# Side-chain replacements in a minibinder against a bacterial DUF1579 domain-containing protein

Target, the DUF1579 domain-containing protein: MADVPQRNDQHYALKVFFGKWSAHGTSFGGTGQTGDDPKGNGQPWVSTHEASWHTGRFFILQDERADIAGHRFDTYSILGVDDDGSYFSRSVENHGFYRDYKVTREGDRWRFNGVTERATVNFENEGKRQVWTWEWKPGNDWLPLCDRVADKVF

Starting minibinder, 63 residues: MRRYMTLEEIKREARRQVRELKENGGSEADLRAAIYRLYRENGMSSLAYFWMMADALKEFKRR

Predicted starting complex, target first:
């Protein structure tokens, strides 16, 4: 019994993701990670991602291509507004996995909340820089998964 | 499983699976299935799973 979908300020706010981005950082998850020093054995992350409006401009589509210590991780994502007015993100990647996130925004900070993975991104430099912190939850504690900084190329 | 294993418990179980499969003449396919099960049952990130699988396969093939 929902009304006809209409774009509003929530949809417009998604424009901060638009553009082509170049990123670098460190990946931490894996057998080398320890609870006592969860960032001590990081691997280099280099990536690009390009985000654009899908036709109709209700959704952002993002194509990310990452090199993590010489291995390809390619992720395609959809970011949008769900039927209940909350943001969501859904992604698929080249090893056959997919993930869903509830997304929230507070000013320049966006939070991606999944069951076993979560992230915070802070937009800086007048929206031209994204500072990402990713975590995963082995057991009862969240541990670092990936830290990276993305700068807008164009 | 009622709760996810801790990181150390996951690492310990992965090592146990490698040893057990090597001792019992298990296949690489058996190991892949065992490590994938750890991923599914413990809510691992796909990145963490990738590295754990790579390390397990390396150890499995090392004799």
């Amino acid at each position: 019994m929902a009304d006809v979908p209409q774009r509003n300020d929530q949809h417009y706010a998604l424009k901060v993701f638009f553009g082509k981005w170049s990123a670098h950082g460190t990946s931490f998850g894996g057998t080398g990670q320890t609870g006592d020093d969860p960032k001590g054995n990081g691997q280099p992350w280099v990536s690009t991602h390009e985000a654009s409006w899908h036709t109709g401009r209700f959704f952002i589509l993002q194509d990310e291509r990452a090199d993590i210590a010489g291995h390809r991780f390619d992720t395609y994502s959809i970011l949008g507004v769900d039927d209940d007015g909350s943001y969501f993100s859904r992604s698929v990647e080249n090893h056959g996995f997919y993930r869903d996130y509830k997304v929230t925004r507070e000013g320049d900070r966006w939070r991606f909340n999944g069951v076993t993975e979560r992230a915070t991104v802070n937009f800086e430099n007048e929206g031209k820089r994204q500072v990402w912190t990713w975590e995963w939850k082995p057991g009862n504690d969240w541990l670092p998964l990936c830290d990276r900084v993305a700068d807008k190329v164009f | 499983m009622r709760r996810y294993m801790t990181l150390e418990e996951i690492k310990r179980e992965a090592r146990r699976q490698v040893r057990e499969l090597k001792e019992n003449g298990g296949s690489e396919a058996d190991l892949r299935a065992a490590i994938y099960r750890l991923y599914r049952e413990n809510g691992m990130s796909s990145l963490a799973y990738f590295w754990m699988m790579a390390d397990a396969l390396k150890e499995f093939k090392r004799r």

The target site combines strands bearing nonpolar side chains (Ile68, Phe73, Phe97, Trp136, Leu145) and charged ones (Arg99, Glu117) with loops around Thr31 and Pro138. The starting binder engages it through helix 3 and the preceding loop, with further contacts from helices 1 and 2 and the N-terminal loop.

All structures and outcomes here are computed, not measured. Each round makes replacements in the best binder so far, the incumbent, and is judged against it.

## 1. p.Leu7Val

Leu7, in helix 1, rests against target Gln33, Thr34, Trp136, Pro138 and Leu143. The variant ranks worse. It cannot be placed reliably; valine may be too short to span these residues.

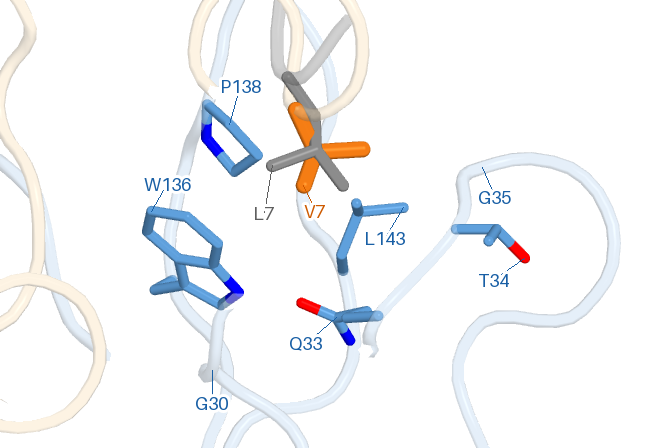
p.Leu7Val near target Gln33, Trp136, Pro138 and Leu143, with the old side chain gray, the new orange and target residues blue. These views use one predicted model apiece and draw its polar contacts as dashes; the text goes by what most predictions agree on, which may be fewer bonds.

## 2. p.Tyr49Lys

Tyr49, in helix 3, lies against target Phe97. Predicted affinity falls. No dependable binding mode emerges, perhaps because a flexible, charged chain substitutes poorly for ring-to-ring packing.

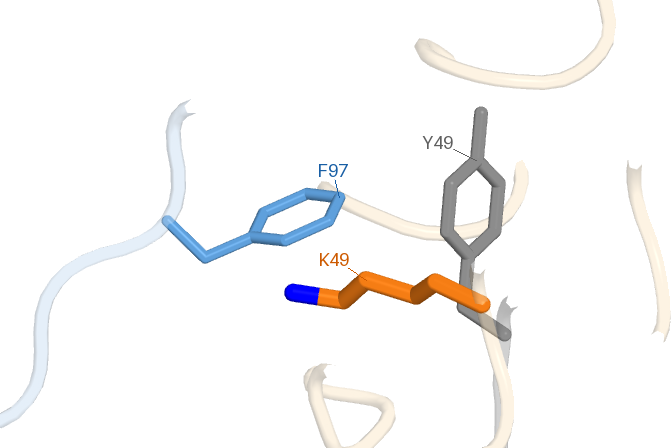
p.Tyr49Lys beside target Phe97.

## 3. p.Asn42Gln

Asn42, in helix 2, has no persistent target contact. The variant ranks better and becomes the incumbent. Gln42 also lacks a steady partner, and binder Gly43 loses its backbone hydrogen bond to target Thr116. Contacts do not explain the gain; glutamine's greater helix propensity might.

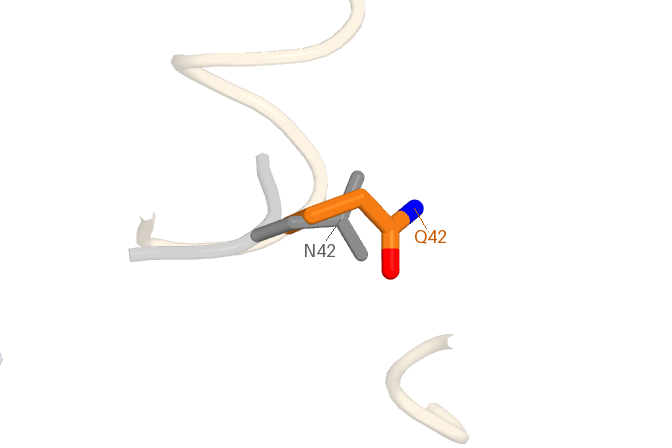
p.Asn42Gln, with no target residue near enough to draw.

## 4. p.Tyr49Val

The tyrosine against target Phe97 now becomes a small, branched residue. The calculation strongly disfavors this and leaves the binder's placement uncertain. Taken with lysine, valine suggests that nonpolar carbon alone cannot stand in for the ring.

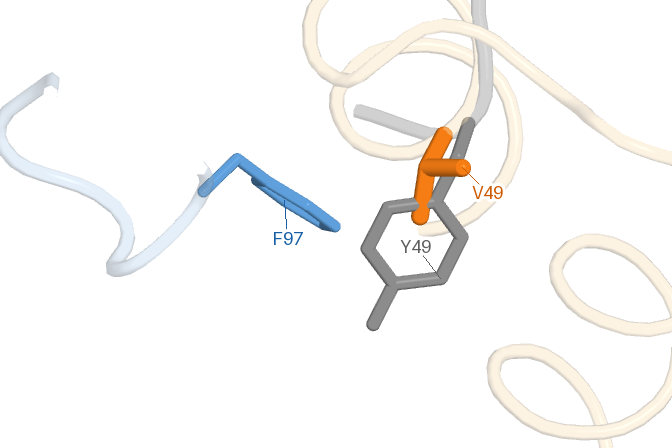
p.Tyr49Val beside target Phe97.

## 5. p.Trp51Thr/p.Asp55Leu

In helix 3, Trp51 hydrogen-bonds to target Ser27 and touches Gly30, Gln43, Ile68 and His71; binder Asp55 hydrogen-bonds to target Thr31. The pair scores far below the incumbent, without a trustworthy pose. Lost aromatic bulk, lost hydrogen bonds or both could be responsible.

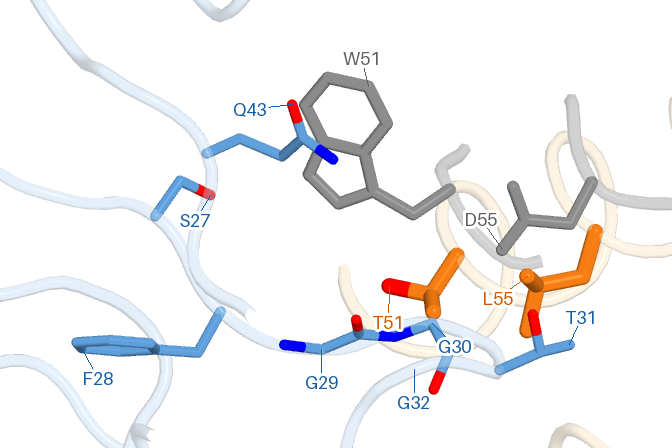
p.Trp51Thr/p.Asp55Leu overlaid on the incumbent's pose, near target Ser27, Thr31 and Gln43.

## 6. p.Tyr39Met

Tyr39, in helix 2, also contacts target Phe97. Predicted affinity falls sharply. Met39 makes no lasting contact, and despite gains elsewhere, binder Ser45 loses target Leu145. Phe97 appears to need an aromatic partner here too.

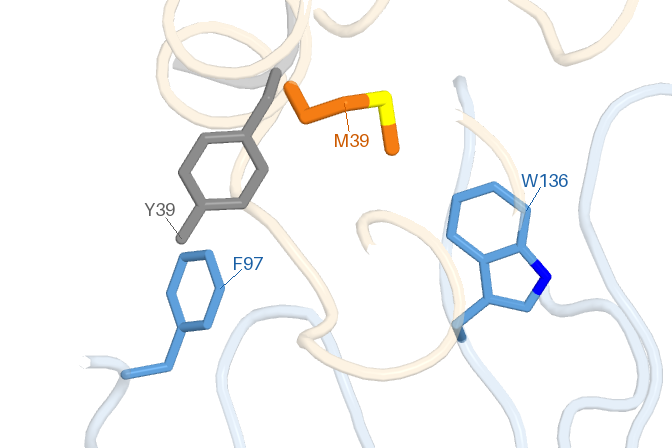
p.Tyr39Met with target Phe97 and Trp136.

## 7. p.Phe50Leu

Phe50, in helix 3, meets target His71, Phe73 and His95. The replacement ranks worse. Leucine retains only His95, probably because it lacks the ring's breadth.

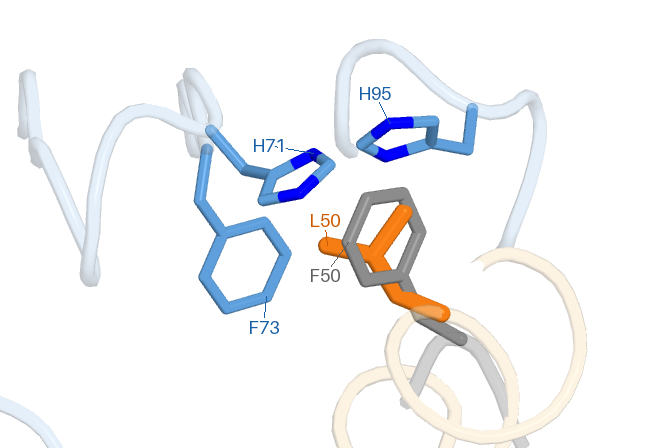
p.Phe50Leu with target His71, Phe73 and His95.

## 8. p.Ser46Thr/p.Trp51Phe

Ser46, in helix 3, touches target Phe97 and hydrogen-bonds to Arg99; binder Trp51 reaches target Ser27 and Ile68, among others. The pair is predicted to be tolerated, ranking about level, and is not kept. Thr46 retains Phe97 and bonds through its backbone to target Glu117, while Phe51 contacts target Ile68, Ala69, His71 and Phe73. These contacts may offset the lost bonds to Arg99 and Ser27.

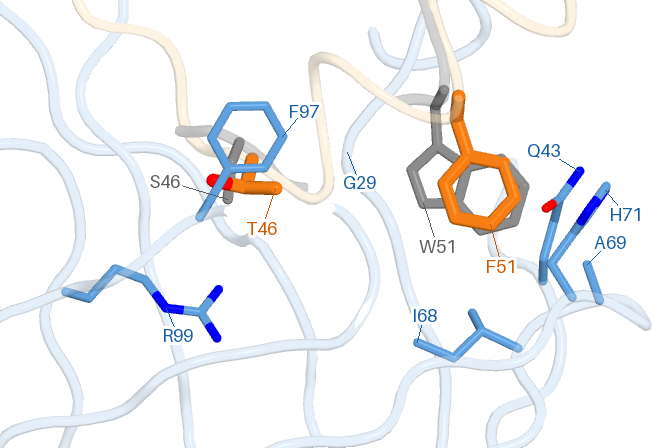
p.Ser46Thr/p.Trp51Phe with target Ile68, His71, Phe97 and Arg99.

## 9. p.Ala48Asn

Ala48, in helix 3, sits against target Trp136. The replacement is disfavored by the calculation. Asn48 adds a hydrogen bond to the target Gly29 backbone, but among other shifts, binder Ser45 and Ser46 lose their bonds to target Glu117 and Arg99. The larger side chain may displace its neighbors.

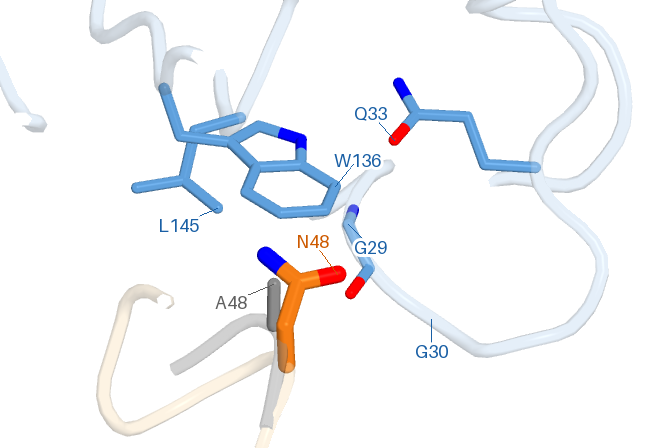
p.Ala48Asn near target Gly29 and Trp136.

## 10. p.Ser45Tyr

Ser45, in the loop before helix 3, hydrogen-bonds to target Glu117 and touches Trp136 and Leu145. Tyrosine is predicted to be severely damaging. The complex is not modelled with confidence; the ring plausibly overfills a tight space.

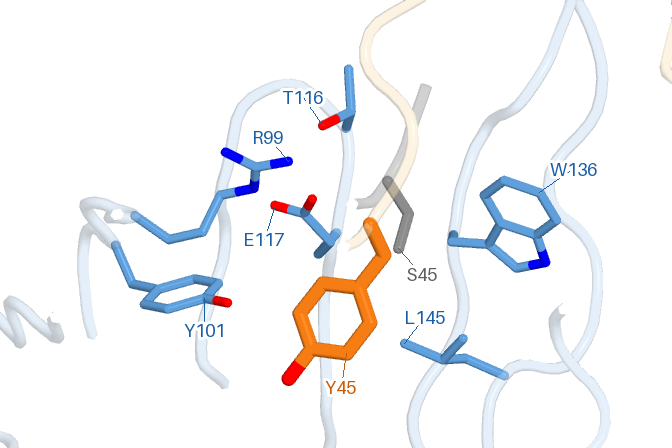
p.Ser45Tyr among target Glu117, Trp136 and Leu145.

## 11. p.Met52Asn

Met52, in helix 3, lies over target Gly30. The variant ranks far worse, with no settled pose. A short amide probably covers this loop poorly and may also weaken the helix.

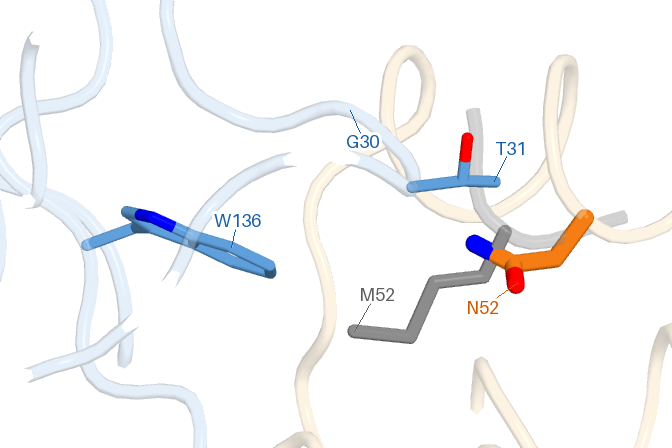
p.Met52Asn near target Gly30, Thr31 and Trp136.

## 12. p.Ser46Tyr

Ser46, which contacts target Phe97 and Arg99, is now replaced alone. Predicted affinity is essentially unchanged, and the incumbent stays. Tyr46 additionally reaches target Phe73, Glu93 and His95, hydrogen-bonding to His95 and, through its backbone, to Glu117 rather than Arg99. The position seems roomy, but added contacts need not bring an advantage.

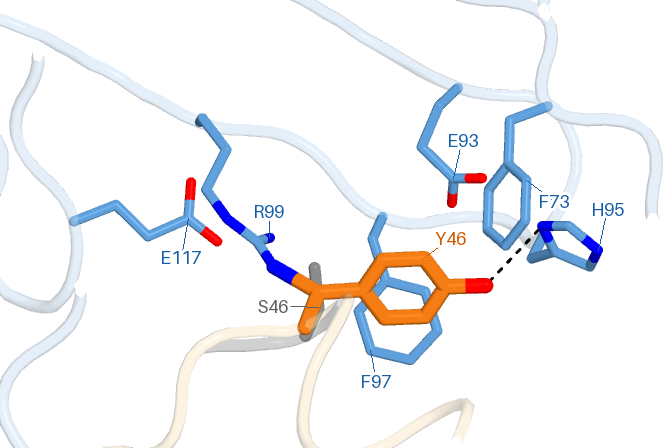
p.Ser46Tyr with target Phe73, Glu93, His95, Phe97 and Arg99.

## 13. p.Phe50Tyr

Phe50, against target His71, Phe73 and His95, receives a hydroxyl group. The variant scores far below the incumbent. Tyr50 keeps these partners and hydrogen-bonds to His71, so the contacts leave the drop unexplained. Partly burying the hydroxyl may cost more than its bond returns.

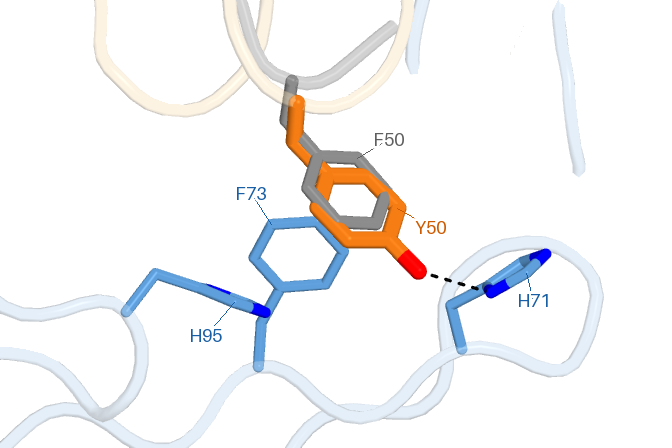
p.Phe50Tyr with target His71, Phe73 and His95.

## 14. p.Met44Gln

Met44, in the loop before helix 3, leans on target Trp136. Predicted affinity falls steeply, and the binding geometry is uncertain. Since the side chains are similar in length, polarity is the likelier cause.

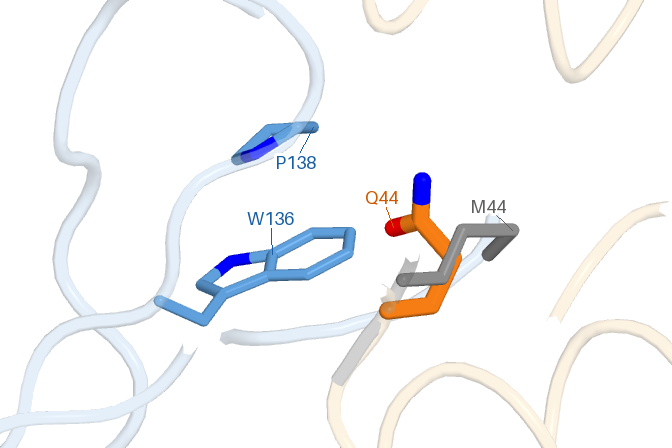
p.Met44Gln near target Trp136 and Pro138.

## 15. p.Met5Asp/p.Trp51Phe

Met5, in the N-terminal loop, shares a backbone hydrogen bond with target Gly139; binder Trp51 contacts target Ser27, Gly30, Gln43, Ile68 and His71. The pair scores above the incumbent, and both replacements are carried forward. Asp5 bonds to target Asn140, both between backbones and through a side chain, while Phe51 meets target Ile68, His71 and Phe73. Binder Ile10 gains target Pro138, and binder Leu7 loses target Thr34. The Asn140 bonds may help, but neither replacement is tested alone.

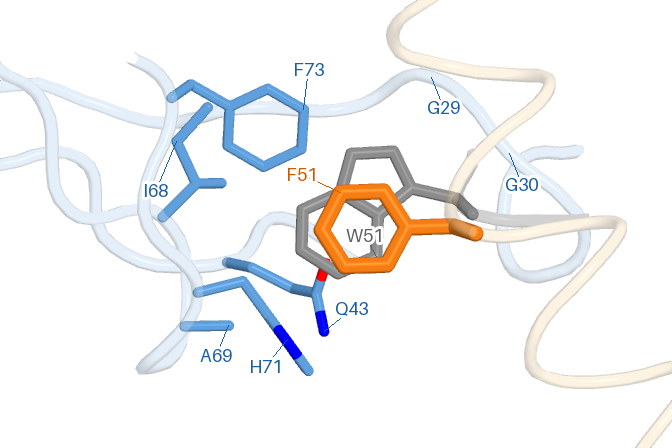
p.Trp51Phe with target Ile68, His71 and Phe73.

## 16. p.Leu47Ile

Leu47, in helix 3, touches target Ile68, Phe73 and Leu145. Predicted affinity rises, making this the incumbent. Ile47 exchanges Leu145 for target Trp45. Binder Gln42 gains a backbone bond to target Gly139, binder Met52 takes over from Met44 against target Trp136, and binder Asp55 loses a bond to target Thr31. Isoleucine's branching may suit this nonpolar patch better, though the wider shifts could also contribute.

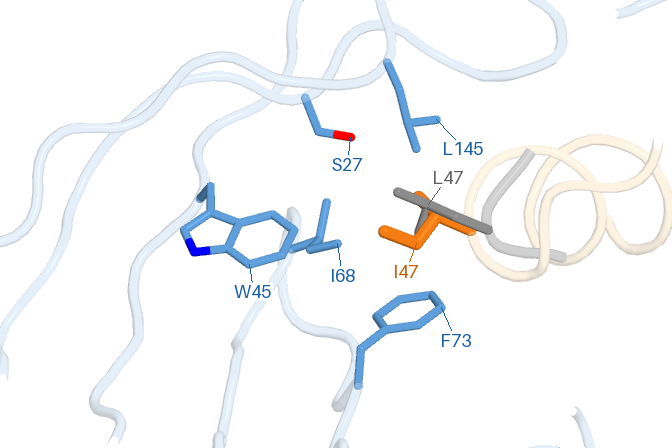
p.Leu47Ile among target Trp45, Ile68, Phe73 and Leu145.

## 17. p.Tyr49Arg

Tyr49 still rests on target Phe97. Arginine ranks far worse. It keeps that contact, but among other changes, binder Gln42 and Met44 lose backbone bonds to target Gly139 and Thr116. As with lysine and valine, the missing aromatic ring is a plausible cause.

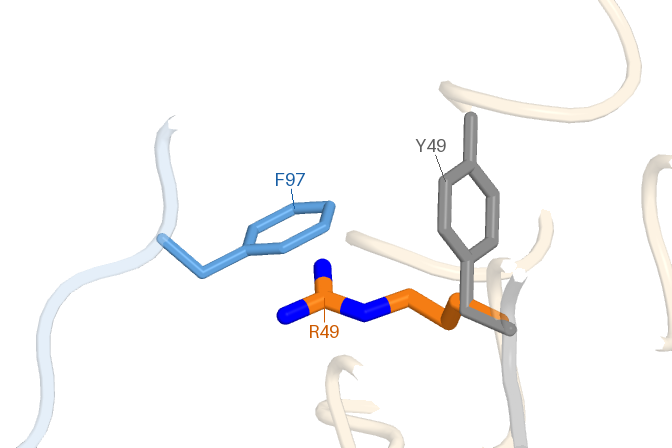
p.Tyr49Arg beside target Phe97.

## Final design

The best design carries p.Met5Asp/p.Asn42Gln/p.Leu47Ile/p.Trp51Phe. It ranks far better than the start, and its interface is predicted with confidence.

Final sequence: MRRYDTLEEIKREARRQVRELKENGGSEADLRAAIYRLYREQGMSSIAYFFMMADALKEFKRR

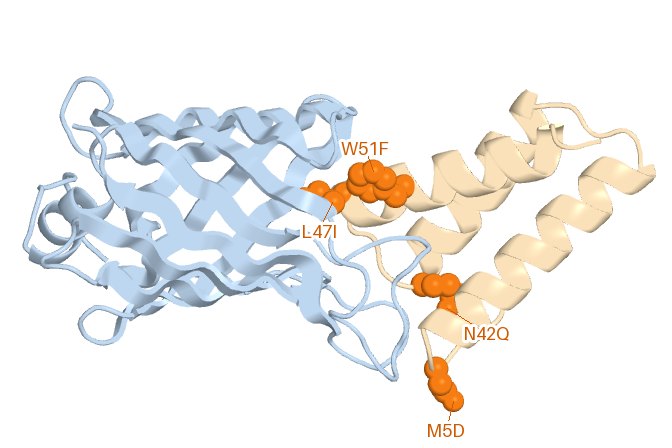
The final complex, with the target pale blue, the binder pale orange and side chains differing from the start as orange spheres.

## What the target wants from a binder

The predictions favor a largely nonpolar face centered on helix 3. Binder Tyr39 and Tyr49 supply rings against target Phe97, and binder Phe50 spans target His71, Phe73 and His95. Against target Ile68 and Phe73, isoleucine is preferred to leucine at binder position 47, while position 51 accommodates tryptophan or phenylalanine.

Near target Trp136, they favor the binder's long nonpolar Leu7, Met44 and Met52, alongside small Ala48 and Ser45, the latter bonded to target Glu117. At the edges, binder Gln42 is favored, as is Asp5 beside target Asn140 when accompanied by binder Phe51. Binder position 46 appears permissive.

The calculations argue against removing the rings at binder positions 39, 49 and 50, shortening 7, enlarging 45 or 48, and adding polarity at 44, 50 or 52. At 48 and 50, even a new hydrogen bond comes with lower predicted affinity.